The target was dynein light chain roadblock.

Target sequence: MAEVEETLKRIQSQKGVQGIIVVNSEGIPIKSTVDNSTTVQYAGLMHSFIMKARSTVRDIDPQNDLTFLRIRSKKNEIMIAPDKDYFLIVIQNPTE

Starting antibody Fv, with each chain numbered sequentially: VH: QVQLVQSGAEVKKPGASVKVSCKASGYTFADHHMNWVRQAPGQGLEWMGWIFPGKGNTDYAQKVQGRVTMTADTSTSTAYMDLRSLRSDDTAVYYCARAESLDGFQVMDVWGQGTTVTVSS VL: DIVMTQTPLSLSVTPGQPASISCKSSQSLTLSNGYTFLYWYLQKPGQPPQLLIYEGSKRFSGVPDRFSGSGSGTDFTLKISRVEAEDVGIYYCMQTLSKPATFGQGTKVEIK

In silico complex, binder last:
Amino acid sequence: MAEVEETLKRIQSQKGVQGIIVVNSEGIPIKSTVDNSTTVQYAGLMHSFIMKARSTVRDIDPQNDLTFLRIRSKKNEIMIAPDKDYFLIVIQNPTE
Amino acid sequence: QVQLVQSGAEVKKPGASVKVSCKASGYTFADHHMNWVRQAPGQGLEWMGWIFPGKGNTDYAQKVQGRVTMTADTSTSTAYMDLRSLRSDDTAVYYCARAESLDGFQVMDVWGQGTTVTVSS
Amino acid sequence: DIVMTQTPLSLSVTPGQPASISCKSSQSLTLSNGYTFLYWYLQKPGQPPQLLIYEGSKRFSGVPDRFSGSGSGTDFTLKISRVEAEDVGIYYCMQTLSKPATFGQGTKVEIK
Repeated sequence: MAEVEETLKRIQSQKGVQGIIVVNSEGIPIKSTVDNSTTVQYAGLMHSFIMKARSTVRDIDPQNDLTFLRIRSKKNEIMIAPDKDYFLIVIQNPTE
Repeated sequence: QVQLVQSGAEVKKPGASVKVSCKASGYTFADHHMNWVRQAPGQGLEWMGWIFPGKGNTDYAQKVQGRVTMTADTSTSTAYMDLRSLRSDDTAVYYCARAESLDGFQVMDVWGQGTTVTVSS
Repeated sequence: DIVMTQTPLSLSVTPGQPASISCKSSQSLTLSNGYTFLYWYLQKPGQPPQLLIYEGSKRFSGVPDRFSGSGSGTDFTLKISRVEAEDVGIYYCMQTLSKPATFGQGTKVEIK
């Protein structure tokens, strides 16, 4: 958790990052820098997306594994990355 | 250890503005939401909104949207709540309250001592 | 807005006796994973509110174990097993599931 905390602080300080949510393997939030309603909404929806994306990558090639998922929309970009037993969800501006 | 110290009591007339300050110590001010909650005399508590000082983003309760501005100065670890176009029903004690992430969600765990704002003609 | 309804609104207790406060919400505060967005605060006379219970049942740091929270969904209870003089004040339940965060009307606890 200490390393996760330092990583979250570094990412949160980057230009364009709106917020960060960390969820466990079951999609339950364990850390969040955003309000509770946003945390609930994003954690549930994004966990569903990354689980499907992960299974899709493995179904195409069983020797492969998803490293991250990016969802870009008109208003923001959401990056989701698995990290051991956790998923990191970053909400950021749509610019690169 | 964590401490929030608010500015002193204010007496205002209807139509004026008030700016309440909340000076934080004992934690990293920029990394925690700061909430504002008010309590009219003899009444319950009413949430007004929050600011995230590190980014400056805010979210306001609909009831005060358009009349409130919440700001923060990270160099002084001080949050501000500016309420404009005051009415007599804005008479209340105004509290700042820090949020902490407990088990993945924001919880108001430390509150300032309160600032009494009286609006009378 | 989620309406929070407390009962009773006032409670007079003999020192050392138990007290119980009910809080009902207009919609469920409990997620399918069990997390509950229900909090209890105590406002002692002349003081700001202080956090007692979070997640419906977890005691905040430094809160005596005579305070306990229970319930899920829409129905919640705060119990004080043995009321002491320092427990006098107004108790509020609060939800943070939906914006705006909302509080119950408060329950005033007094010593007889």

All structures and effects on binding described here were computed, and none was tested by experiment.

## Heavy S101M

With heavy S101M, the modelled complex seemed more tightly bound. The serine in CDR-H3 had rested against target Lys31 alone, whereas methionine lay along target Pro29, Ile30 and Lys31, where a loop runs into a strand. A long, flexible, nonpolar side chain probably covered this stretch better.

The pose also shifted. Heavy His33 gained contact with target Thr33 and a hydrogen bond to the backbone of target Val34, while heavy Asp31 approached the like charge of target Glu5. Heavy Gly104 lost its backbone hydrogen bond with target Ile30, and heavy Phe105 left target Pro29 and Asn36. This mutant became the template for further replacements.

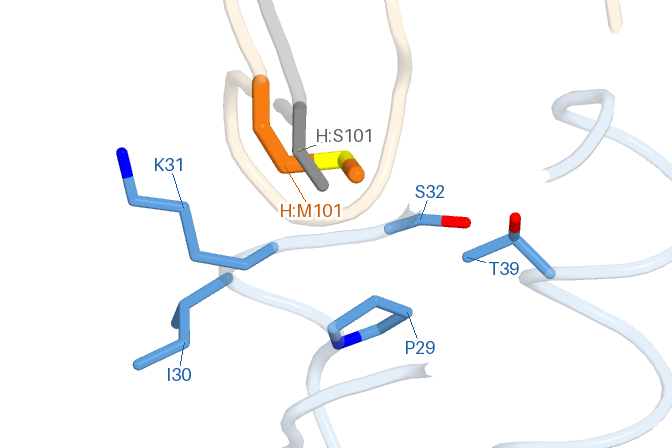
Heavy S101M, with the old binder laid onto the new pose, showing the old side chain in gray, the new one in orange and target Pro29, Ile30, Lys31, Ser32 and Thr39 in blue. In every panel, a dashed line is a polar contact in that particular model; some don't hold up in repeat predictions, and the text doesn't count them.

## Light N33G

The light N33G mutant was expected to bind the target about as tightly as the template. The asparagine, in CDR-L1, had only grazed target Val40, and glycine made no lasting contact. The side chain apparently contributed little, so its removal cost little. The template was unchanged.

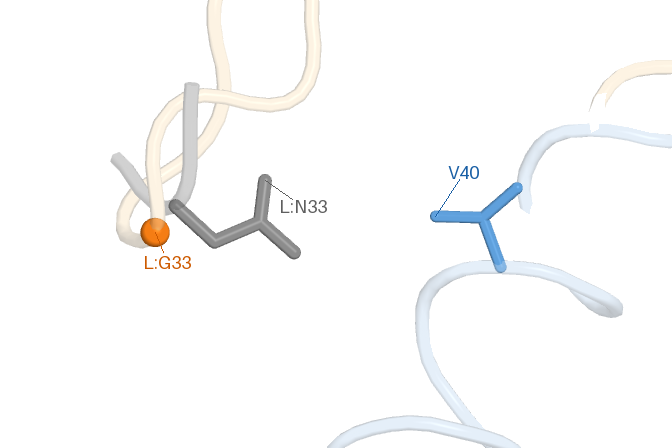
Light N33G beside target Val40.

## Heavy F52I

Introduced into this binder, heavy F52I was a large setback for predicted binding. The CDR-H2 phenylalanine had packed against Thr33 in a target loop. With isoleucine, the complex could not be modelled reliably, so no new contacts could be assigned. A branched aliphatic side chain may have been a poor substitute for the flat face of the ring. The phenylalanine was kept.

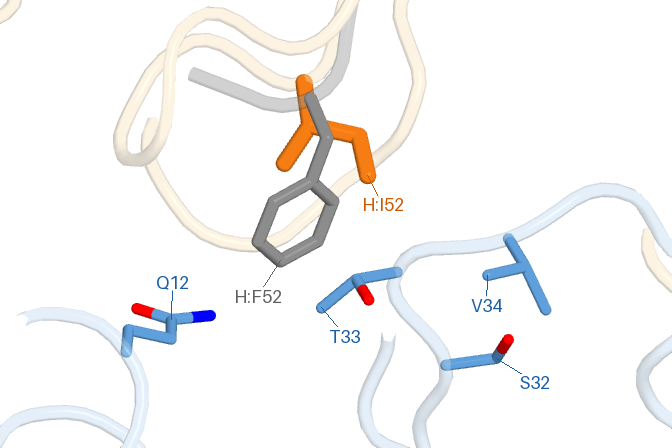
Heavy F52I with target Gln12, Ser32, Thr33 and Val34.

## Heavy G104D

With heavy G104D in place, computed binding was far weaker than for the template. This CDR-H3 glycine had lightly touched target Ile28, Pro29, Asn36 and Val40, and the mutant gave no trustworthy binding geometry. Placing a carboxylate in these largely nonpolar surroundings could have been costly, and the loop may also have needed the backbone freedom of glycine. The replacement was dropped.

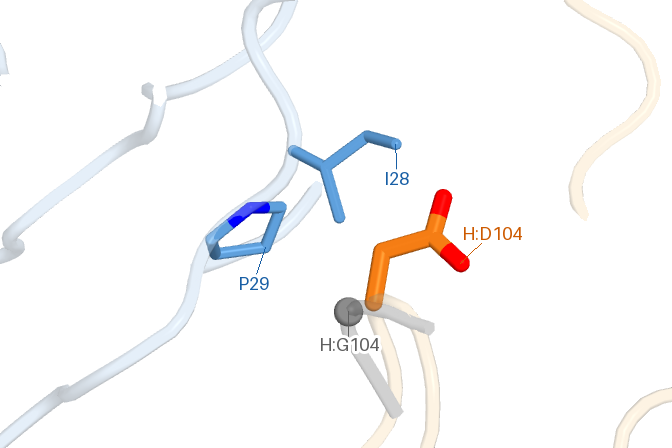
Heavy G104D with target Ile28 and Pro29.

## Light T96D

Once light T96D was introduced, the predicted interaction with the target strengthened. In the template, this CDR-L3 threonine had made only glancing contact with Asn36 and Ser37 at the start of a target helix. Aspartate packed against target Asn36 and formed a hydrogen bond with it, and heavy Gln106 gained a hydrogen bond to target Thr39. A carboxylate is a good acceptor for an asparagine amide, which plausibly explained its fit at this polar site. The new template carried heavy S101M and light T96D.

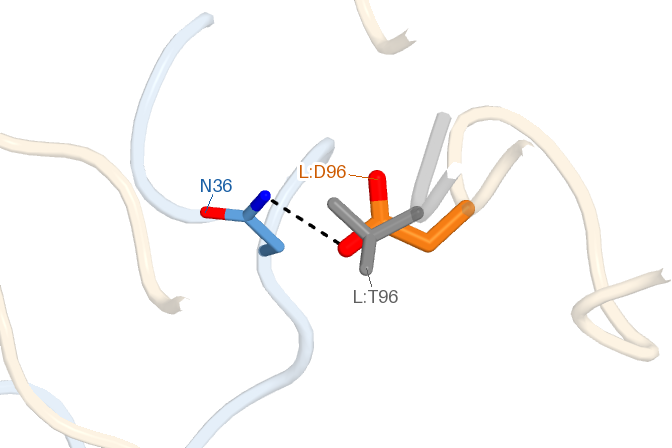
Light T96D beside target Asn36.

## Heavy K55N

With heavy K55N, the modelled complex seemed about as tightly bound as before. The CDR-H2 lysine had donated hydrogen bonds to the backbone of target Gln12 and Val17. The shorter asparagine merely lay against target Gln12, and heavy Asn57 lost its bond to the backbone of target Thr33. The contacts did not explain why these losses were tolerated, although bonds that compete with water often yield little net energy. The template retained lysine.

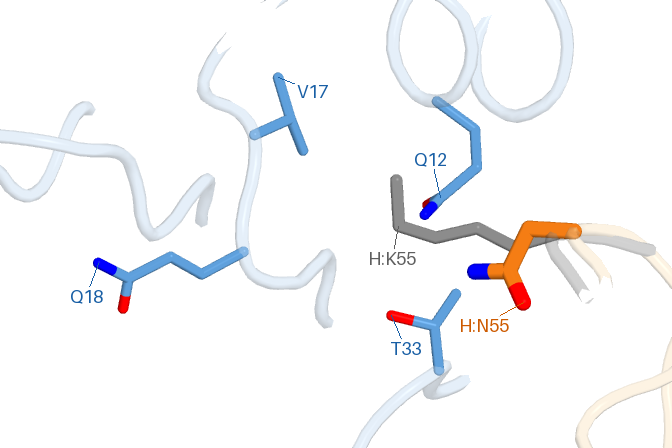
Heavy K55N with target Gln12, Val17, Gln18 and Thr33.

## Heavy Q106S

Compared with the template, the heavy Q106S mutant was expected to bind more weakly. The CDR-H3 glutamine had formed hydrogen bonds with target Thr39 and the backbone of target Val34. Serine made neither, although it preserved the packing against target Asn36 and the bond from its own backbone to that residue. Heavy Trp50 also lost contact with target Val34, as did heavy Met101 with target Lys31. Serine was probably too short to bridge the target's loop and helix, and glutamine stayed.

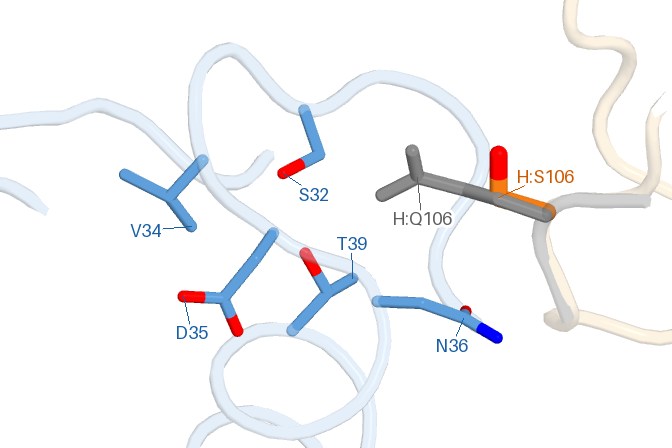
Heavy Q106S with target Ser32, Val34, Asp35, Asn36 and Thr39.

## Heavy G104Y

Heavy G104Y was a predicted setback for binding. Where glycine had only brushed the surface, tyrosine packed against target Ile28 and Pro29. Heavy Phe52 gained contact with target Ser32, but heavy Phe105 came away from target Val40. Since both tyrosine and aspartate fared worse than glycine, a side chain here may have disturbed the seating of CDR-H3, even when it found packing of its own. The template kept glycine.

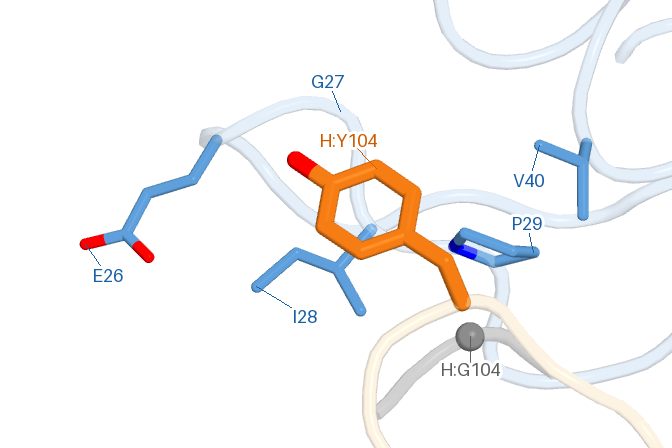
Heavy G104Y with target Glu26, Gly27, Ile28, Pro29 and Val40.

## Light Y35M

With light Y35M in place, predicted binding was much weaker than for the template. Both side chains at this CDR-L1 position lay against target Val40, and the differences appeared in the other chain. Heavy Phe105 lost its contact with target Val40, while heavy Gln106 lost its hydrogen bond to the backbone of target Val34 and the bond from its own backbone to target Asn36. The rigid ring may have supported CDR-H3 in a way that flexible methionine could not. The mutant was set aside.

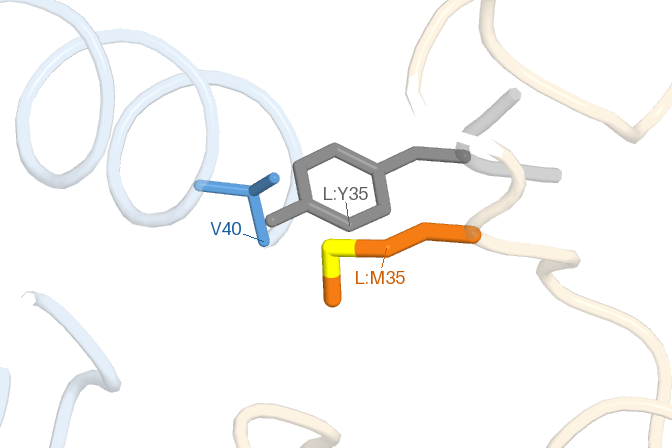
Light Y35M beside target Val40.

## Heavy F105L

Once heavy F105L was introduced, the computed interaction grew stronger. The CDR-H3 phenylalanine had packed against target Val40, whereas leucine only skimmed target Asn36 and Val40, so direct packing did not account for the gain. The adjacent heavy Gln106 acquired a side-chain hydrogen bond to target Asn36, suggesting that the smaller residue let the loop settle more comfortably against the helix. Heavy F105L joined heavy S101M and light T96D in the template.

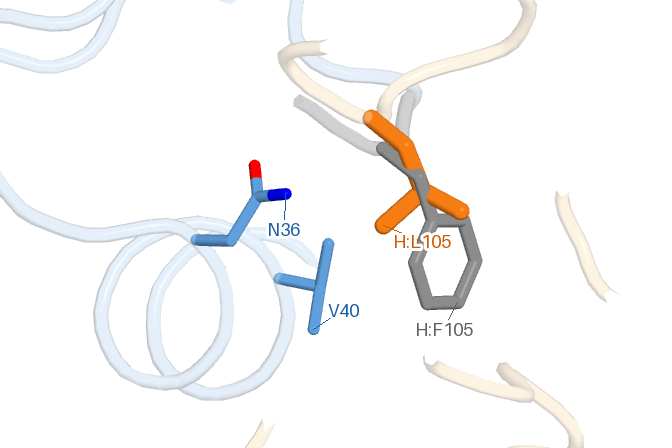
Heavy F105L with target Asn36 and Val40.

## Light N33W

With light N33W, the modelled complex seemed more loosely bound. Asparagine had made marginal contact with target Val40 and Gln41, and tryptophan packed against the latter. Elsewhere, heavy Asp31 lost its packing with target Glu5, and the heavy Gly54 backbone lost a hydrogen bond to target Gln12. Given that glycine had been tolerated here, the bulky indole may have nudged the heavy chain away from the target's first helix. The replacement was not carried forward.

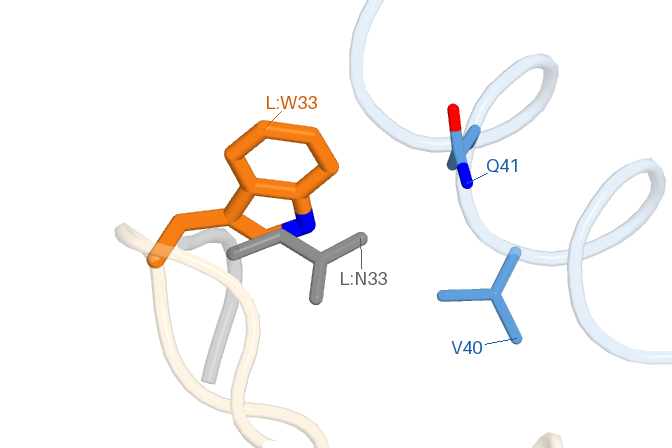
Light N33W with target Val40 and Gln41.

## Heavy H33W

The heavy H33W mutant was expected to hold the target more weakly than the template did. The CDR-H1 histidine had packed against target Thr33 and Val34 and formed a hydrogen bond with the latter's backbone. Tryptophan retained only the contact with target Thr33. Heavy Leu105 gained packing against target Asn36, but heavy Asp31 no longer packed against target Glu5, and the bonds from heavy Gly54 to target Gln12 and from heavy Gln106 to target Thr39 disappeared. The larger ring probably could not present its nitrogen to the target backbone as histidine had. Histidine was retained.

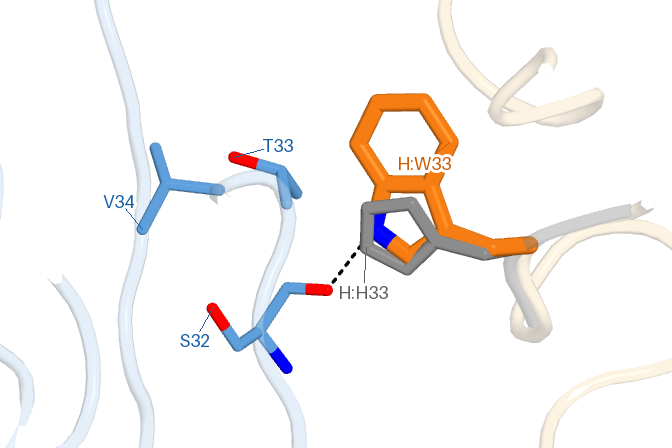
Heavy H33W with target Ser32, Thr33 and Val34.

## Heavy L105Y

Introduced into the template, heavy L105Y was a severe setback for computed binding. Leucine had lightly touched target Asn36 and Val40, while tyrosine grazed only the former. Heavy Gln106 lost its side-chain bond to target Asn36, and the contacts of heavy Asp31 with target Glu5 and of heavy Gly54 with target Gln12 were again lost. Leucine had now outperformed both aromatic residues, which suggested that a ring fitted poorly here, perhaps more so with a hydroxyl to accommodate. The template kept leucine.

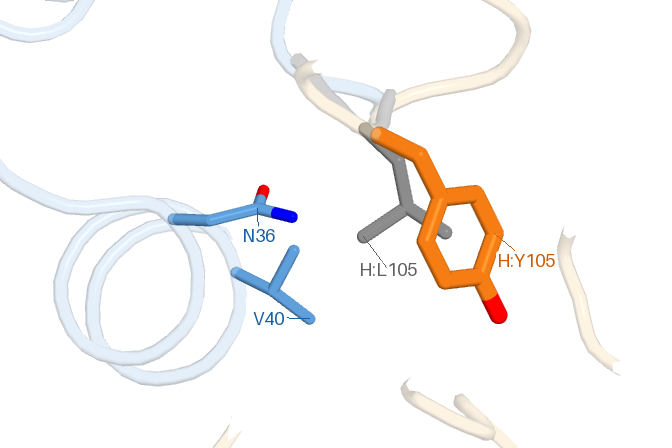
Heavy L105Y with target Asn36 and Val40.

## Light Y39N

With light Y39N in place, predicted binding was about the same as for the template. The CDR-L1 tyrosine had formed a hydrogen bond with target Asn36, whereas asparagine had no persistent contact. Heavy Gln106 also lost its side-chain bond to target Asn36, and light Leu31 parted from target Gln41. The contacts left the neutral outcome unexplained, but it implied that some bonds to target Asn36 were dispensable. The template stayed as it was.

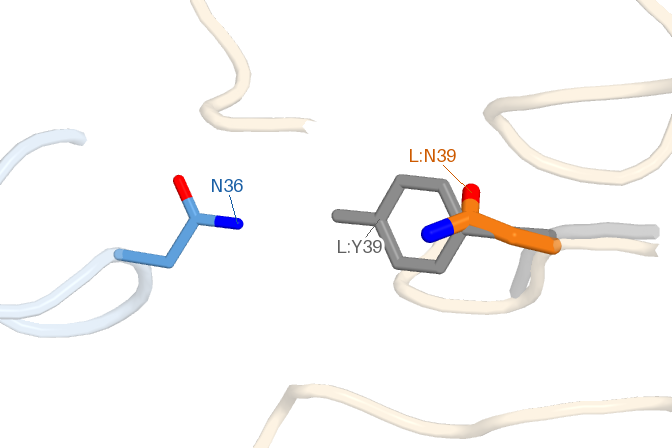
Light Y39N beside target Asn36.

## Light F37I

Once light F37I was introduced, the modelled interaction weakened. The CDR-L1 phenylalanine had covered Asn36, Ser37 and Val40 on the target helix, and isoleucine reached only the serine. Light Leu31 gained packing against target Val40, and light Asn33 bonded to that residue's backbone, but hydrogen bonds from heavy Gly54 to target Gln12 and from heavy Gln106 to target Asn36 were lost. The broad ring seemed better suited to spanning a helical turn, and it was kept.

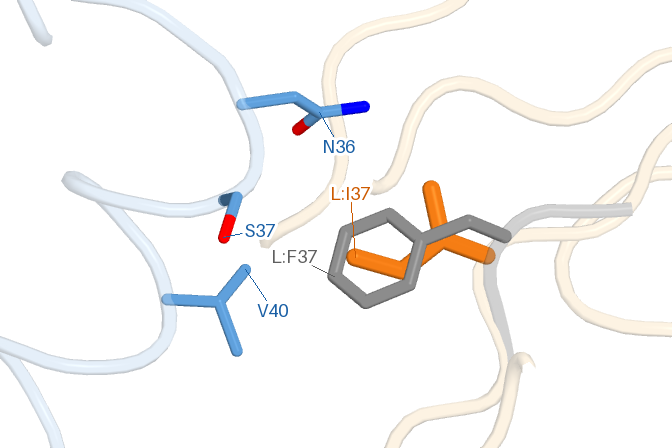
Light F37I with target Asn36, Ser37 and Val40.

## The resulting design and the target's preferences

The best design combined heavy S101M, heavy F105L and light T96D, and was predicted to bind far more strongly than the starting Fv.

Final sequence: VH: QVQLVQSGAEVKKPGASVKVSCKASGYTFADHHMNWVRQAPGQGLEWMGWIFPGKGNTDYAQKVQGRVTMTADTSTSTAYMDLRSLRSDDTAVYYCARAEMLDGLQVMDVWGQGTTVTVSS VL: DIVMTQTPLSLSVTPGQPASISCKSSQSLTLSNGYTFLYWYLQKPGQPPQLLIYEGSKRFSGVPDRFSGSGSGTDFTLKISRVEAEDVGIYYCMQDLSKPATFGQGTKVEIK

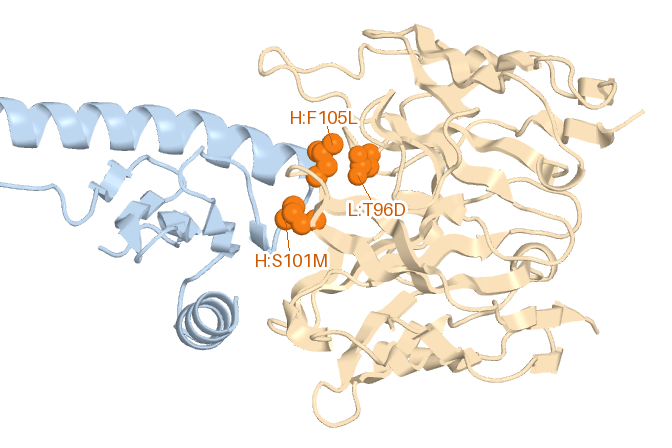
The whole final complex, with the target in pale blue, the binder in pale orange and the side chains that differ from the start as orange spheres.

The predictions favored a binder that followed the target from Pro29 to Gln41, across a strand, a loop and the start of a helix. Along the strand and loop, they preferred a long nonpolar side chain at heavy 101, an aromatic ring at heavy 52 and a compact, hydrogen-bonding histidine at heavy 33. At the helix, they preferred a carboxylate at light 96 facing target Asn36, a glutamine at heavy 106 long enough to link target Val34 and Thr39, and aromatic rings at light 35 and 37 against target Val40. Heavy 55 and light 39 each tolerated asparagine despite losing hydrogen bonds.

Beside these contacts, the predictions favored restraint: glycine at heavy 104, leucine over an aromatic residue at heavy 105, and a small residue at light 33. They disfavored shortening heavy Gln106, exchanging the rings at heavy 52, light 35 or light 37 for the nonaromatic residues tried, and placing tryptophan at position 33 of either chain. Added bulk was best avoided where its local packing came at the expense of contacts elsewhere in the interface.